# Shaping a minibinder against a PBP domain-containing protein

The target is a PBP domain-containing protein from Gammaproteobacteria.

Target sequence: MNIKFAVAGFALWACSAFATEVVTHPAVAMDQLTVTQLRAIYSMRQQNWPDGTTIRVFVLSAKNPIHQSFAKEKLQMFPYQLDRIWQKITYSGLGSAPVVLASEQQMREVVANTEGAIGYIENSDELSKLKVIHVTQ

Starting minibinder: SDELRRLRRKIRRLIRKVDRLFQMMEDFPDDEESRELIEDLEMLRRNLERALARSEEGDEELDFDYDFVREQYEDVRELVERRARQ

All structures and changes in binding described here are predictions, with no measurement behind them.

## Helix 2 and the neighboring contacts

Step 1 makes N47Q and E61L in the starting design, which is the first baseline. Binder N47, on helix 2, hydrogen bonds to the backbone of target Q76, while the loop residue E61 grazes target T34 and T36. The pair is strongly disfavored by the calculation. Q47 keeps the backbone bond and adds one to target R39, but L61 finds no lasting partner, and binder F64 leaves target T36 and A40. The longer amide may disturb nearby packing, though neither mutation can be blamed alone.

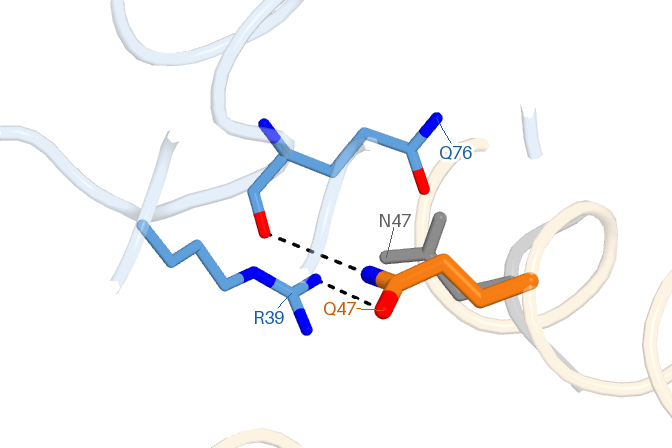
N47Q near target R39 and Q76, with the old side chain overlaid in gray, the new one in orange and target residues in blue. In every panel, a dashed line is a polar contact in that particular model; the discussion ignores those that don't recur across predictions.

Step 2 combines E71S and D75V on helix 3. Both acids form salt bridges with target R84, and D75 also rests against target Y80. The calculation disfavors the change. V75 still meets Y80, but S71 only brushes target Q81 and both salt bridges disappear. Leaving the arginine without either acidic partner is a likely cost.

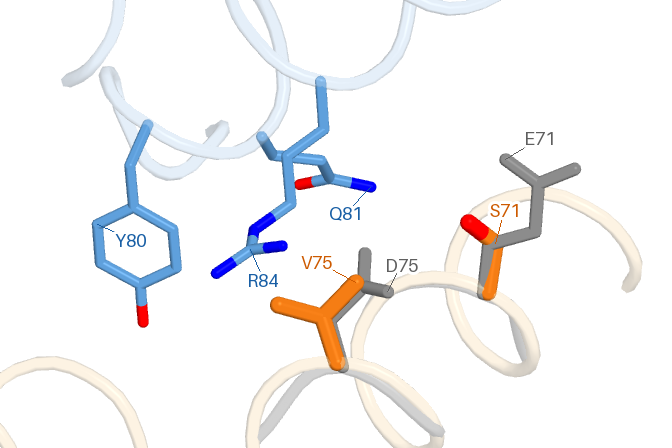
E71S and D75V beside target Y80, Q81 and R84.

Step 3 is M43W, at a helix 2 methionine that nestles among target K72, Q76, M77 and F78. Tryptophan is heavily disfavored. It hydrogen bonds to the backbone of K72 but loses M77, and the binder shifts, breaking the bond from its N47 to target Q76. The indole is probably too bulky to fit this site in the original pose.

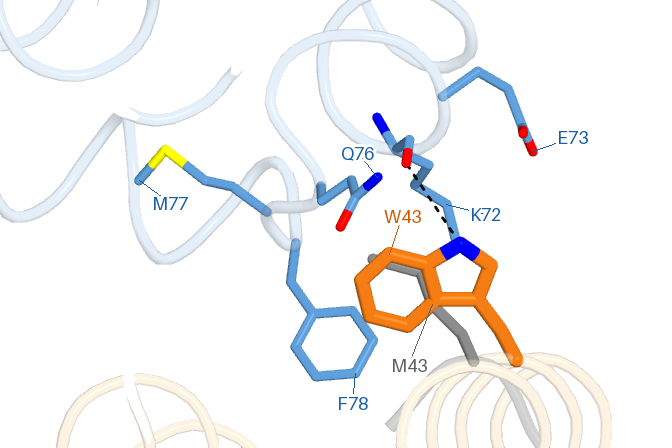
M43W among target K72, E73, Q76, M77 and F78.

Step 4 tries E61M, replacing the loop glutamate that skims target T34 and T36. This mutation is disfavored by the calculation. M61 settles against target T36 and A40, but binder F64 loses T36, and binder R50 leaves target Q76, bonding to target Q137 and approaching the like charge of target R39. The new packing seems to come at the expense of existing contacts.

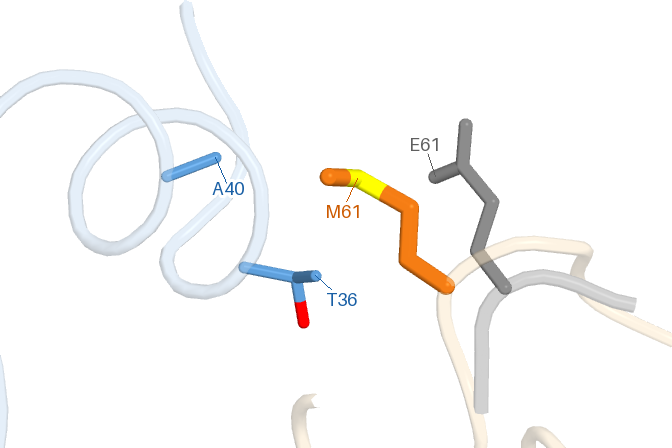
E61M with target T36 and A40.

## Helix 3 and the surrounding surface

Step 5 introduces F68L on helix 3. The phenylalanine lies against target R39 and M77, and its backbone hydrogen bonds to target Q81. The calculation disfavors leucine. L68 still reaches R39 and M77, but the pose moves, the backbone bond goes, and binder D65 loses its hydrogen bond to target T36. Both side chains are hydrophobic, which suggests that shape also matters here.

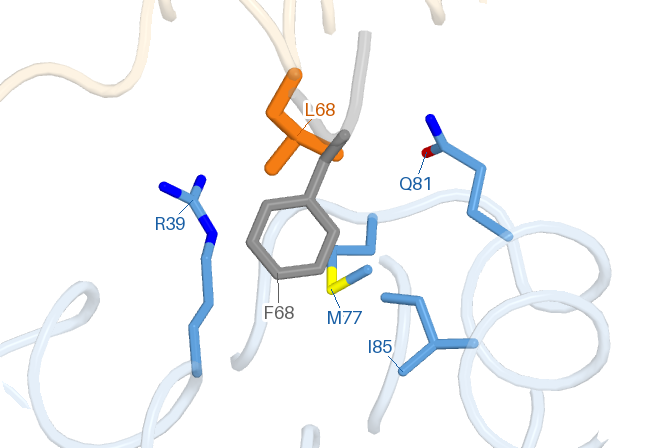
F68L with target R39, M77, Q81 and I85.

Step 6 makes E26A on helix 1, where the glutamate has no stable contact with the target. The calculation is indifferent, and the baseline stays. A26 makes no lasting contact either, as expected for a position outside the interface. Binder F68 picks up a contact with target I85, to no evident benefit.

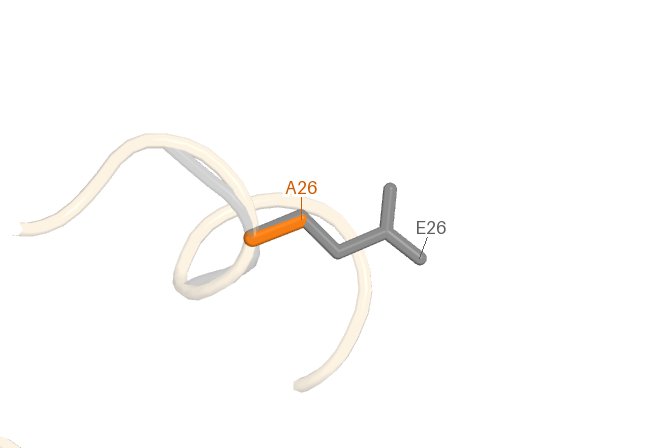
E26A, with no target residue near enough to draw.

Step 7 pairs M43N with F68Y. Binder M43 touches target K72 and the Q76 to F78 loop, and binder F68 touches target R39, M77 and Q81. Together the mutations are strongly disfavored, and the model finds no reliable placement from which to read contacts. Each brings a polar group to a hydrophobic side-chain contact, where shedding water may be costly, but their effects cannot be separated.

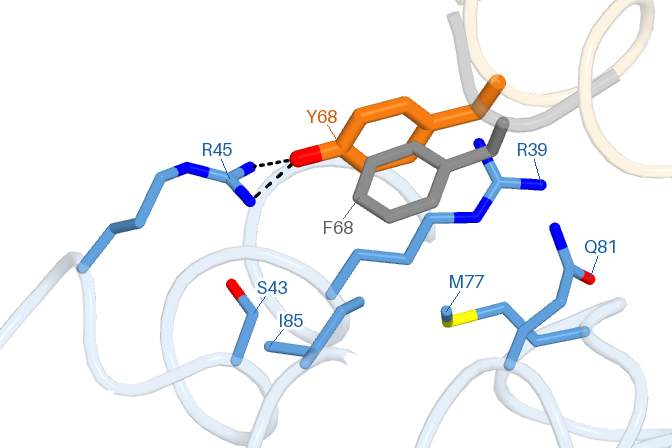
F68Y with target R39, S43, R45, M77, Q81 and I85.

Step 8 joins E61L to D75E. Binder E61 lies at the fringe of target T34 and T36, while binder D75 meets target Y80 and pairs with target R84. The combination is disfavored by the calculation. In a shifted pose, L61 has no regular partner, and E75 hydrogen bonds to Y80 but gives up the salt bridge. The acid's length may matter as well as its charge, although the loop mutation could also be responsible.

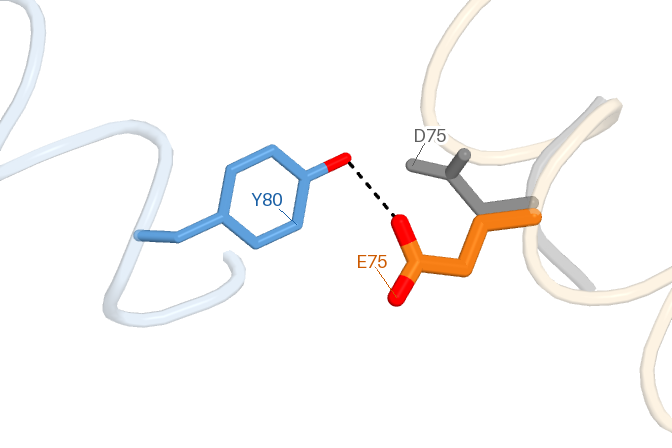
D75E next to target Y80.

Step 9, F68S, replaces the binder ring that sits on target R39 and M77 with a small polar side chain. The calculation disfavors it by a wide margin and yields no dependable pose. Serine probably offers too little nonpolar surface to cover the methionine and the aliphatic stem of the arginine.

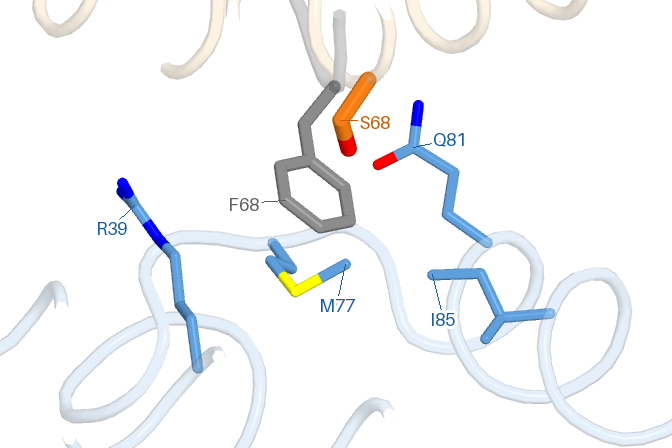
F68S with target R39, M77, Q81 and I85.

Step 10 brings together R50K, D65K and F68I. Binder R50, on helix 2, leans on target Q76. On helix 3, D65 hydrogen bonds to target T36 and forms a salt bridge with target R39, while F68 covers target R39 and M77. The set is sharply disfavored, and the binder cannot be placed with confidence. A plausible cause is D65K, which turns attraction to R39 into repulsion, but this step isolates none of the mutations.

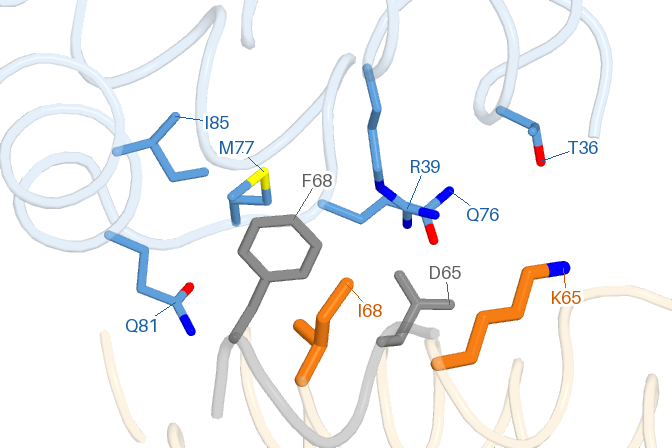
D65K and F68I with target T36, R39, Q76, M77, Q81 and I85.

## The patch around target M77 and its charged rim

Step 11 applies M43F, E61N and D63G to a baseline that is still the starting design. Binder M43 contacts target K72, Q76, M77 and F78, E61 grazes target T34 and T36, and D63 on helix 3 has no consistent partner. This set is favored by the calculation and becomes the baseline. F43 keeps the methionine's neighbors, N61 just reaches T36, and G63 stays unengaged. A flat, rigid ring may fill the patch better than flexible methionine, but the contacts hardly change, and the credit belongs to the set.

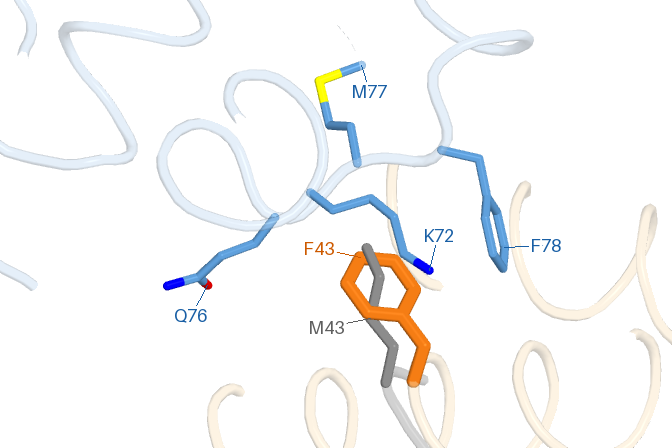
M43F among target K72, Q76, M77 and F78.

Step 12 makes E71Q. In the new baseline, binder E71 hydrogen bonds to target Q81 and lies along target R84 in a salt bridge. The calculation strongly disfavors the amide. Q71 retains only a glancing contact with Q81, and binder R54 loses its hydrogen bond to target T36. Glutamine is nearly the same size as glutamate, so this particular baseline appears to depend on the charge.

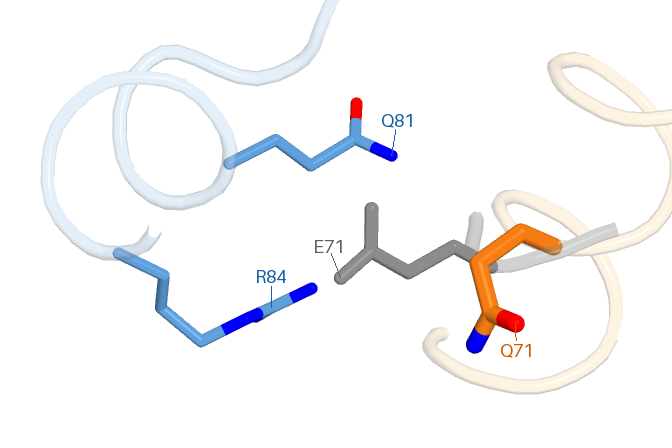
E71Q beside target Q81 and R84.

Step 13, F43Y, adds a hydroxyl to the binder ring lodged against target K72, Q76, M77 and F78. Tyrosine is heavily disfavored by the calculation. Y43 holds on to F78 alone, the binder moves, and its N47 and R54 lose their hydrogen bonds to target Q76 and T36, respectively. The site probably has neither room nor a partner for the hydroxyl, in keeping with its intolerance of tryptophan.

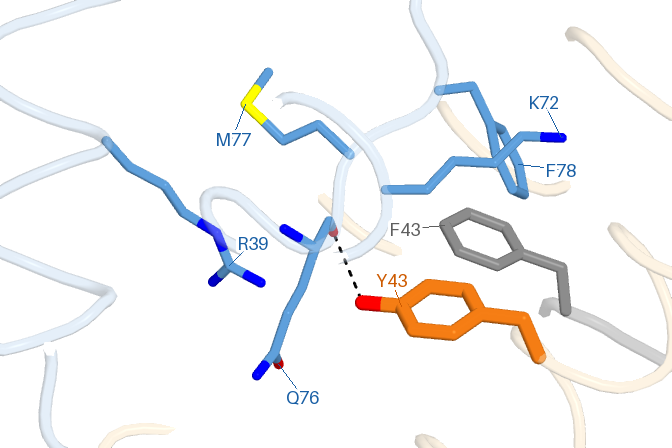
F43Y with target R39, K72, Q76, M77 and F78.

Step 14 tests D65W, at the binder aspartate that hydrogen bonds to target T36 and pairs with target R39. It is strongly disfavored, and no trustworthy pose emerges. Tryptophan removes the negative charge and adds considerable bulk, either of which could be the cause. The result supports the suspicion about D65K in step 10.

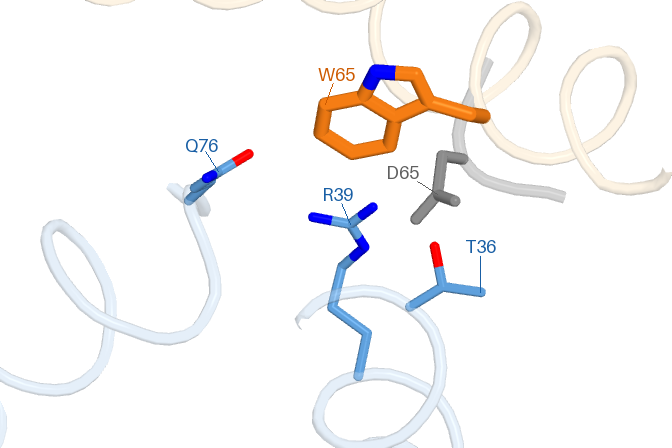
D65W with target T36, R39 and Q76.

## Helix 3 along target Y80, Q81 and R84

Step 15 makes F68I alone. Binder F68 still lies on target R39 and M77, with its backbone bonded to target Q81. The calculation favors isoleucine, which joins the baseline. I68 preserves all these interactions, although binder F64 and D65 give up some packing, so the contacts do not readily explain the gain. A side chain branched close to the backbone may fit especially well here. Leucine, branched farther out, lost the Q81 bond in step 5, though on a different baseline. The presence of F68I in step 10 shows how a disfavored set can contain a mutation that helps in another setting.

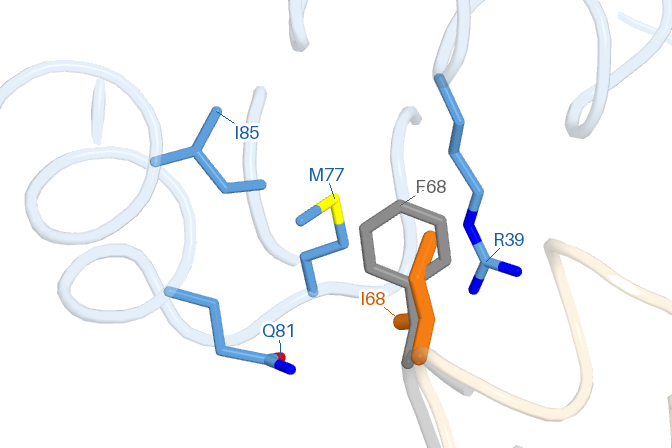
F68I with target R39, M77, Q81 and I85.

Step 16 repeats E71Q, now alongside I68. As before, binder E71 hydrogen bonds to target Q81 and forms a salt bridge with target R84. This time the mutation is neither favored nor disfavored, and it is not kept. Q71 only brushes those residues, while binder F64 regains target A40. The contrast with step 12 suggests that I68 makes the salt bridge dispensable, but the contacts do not show how.

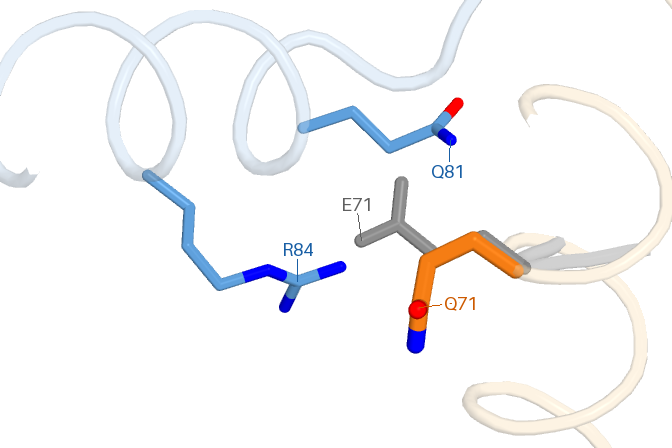
E71Q near target Q81 and R84.

Step 17 combines E71Q with L79M. Binder E71 engages target Q81 and R84, whereas L79, farther along helix 3, has no persistent contact. The pair is favored by the calculation, and both mutations enter the baseline. Q71 again makes only light contact and binder F64 again recovers target A40, but M79 now lies against target Y80. Since E71Q alone is neutral on the same baseline, the gain likely comes from methionine, whose longer, flexible, sulfur-containing side chain suits an aromatic partner.

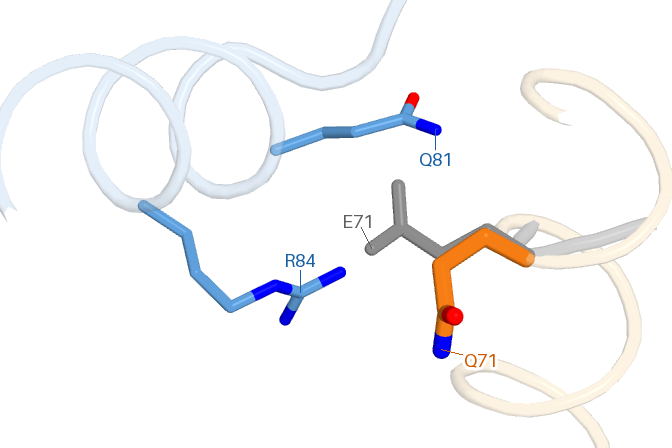
E71Q with target Q81 and R84.

Step 18 makes E78G, at a helix 3 glutamate with no regular partner on the target. The calculation shows essentially no preference, so the baseline stands. G78 is equally unengaged, which suggests that this position contributes little to recognition.

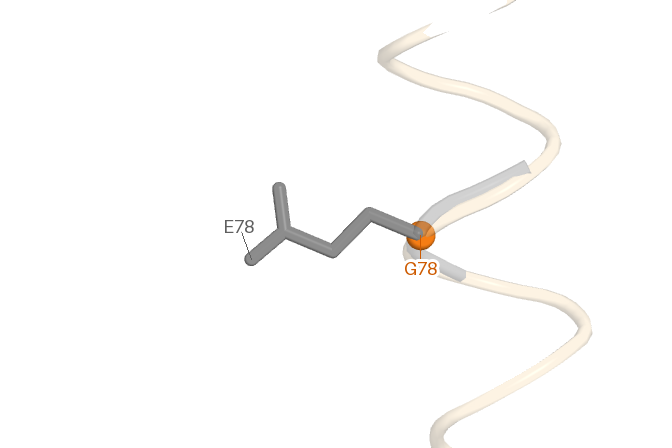
E78G, with no target residue close enough to show.

## The interface as a whole

The best design is the baseline from step 17, carrying M43F, E61N, D63G, F68I, E71Q and L79M. The calculation strongly favors it over the starting design and predicts its interface with confidence.

Final minibinder: SDELRRLRRKIRRLIRKVDRLFQMMEDFPDDEESRELIEDLEFLRRNLERALARSEEGDENLGFDYDIVRQQYEDVREMVERRARQ

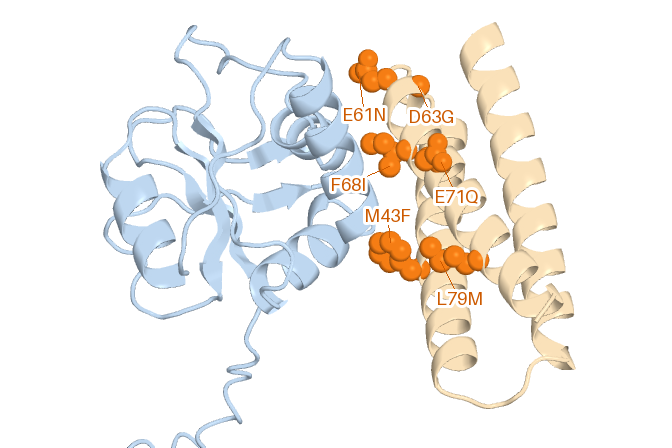
The final complex, with the target in pale blue, the binder in pale orange and side chains that differ from the start as orange spheres.

The predictions favor closely fitted hydrophobic side chains around the target's Q76 to F78 loop. Binder position 43 accepts phenylalanine or methionine, while position 68 does best with isoleucine against target R39 and M77. Binder D40 and V76 flank target F78, and methionine at binder position 79 extends the packing to target Y80.

Around this core, the favored design has complementary polar contacts. Binder D65 pairs with target R39, and binder D75 with target R84. Binder N47 and Q72 hydrogen bond to the backbone of target Q76, and binder R54 and D65 to target T36. The acid at binder position 71 is conditional, important alongside F68 but replaceable by glutamine alongside I68.

The predictions argue against tryptophan or tyrosine at binder position 43, serine or leucine at 68, tryptophan at 65 and methionine at 61. Less directly, because the evidence comes from combined mutations, they discourage a positive charge at 65, a longer side chain at 47 or 75, and removal of both acids facing target R84. Above all, they favor additions that preserve the pose, since a new contact is of little use when it displaces established ones.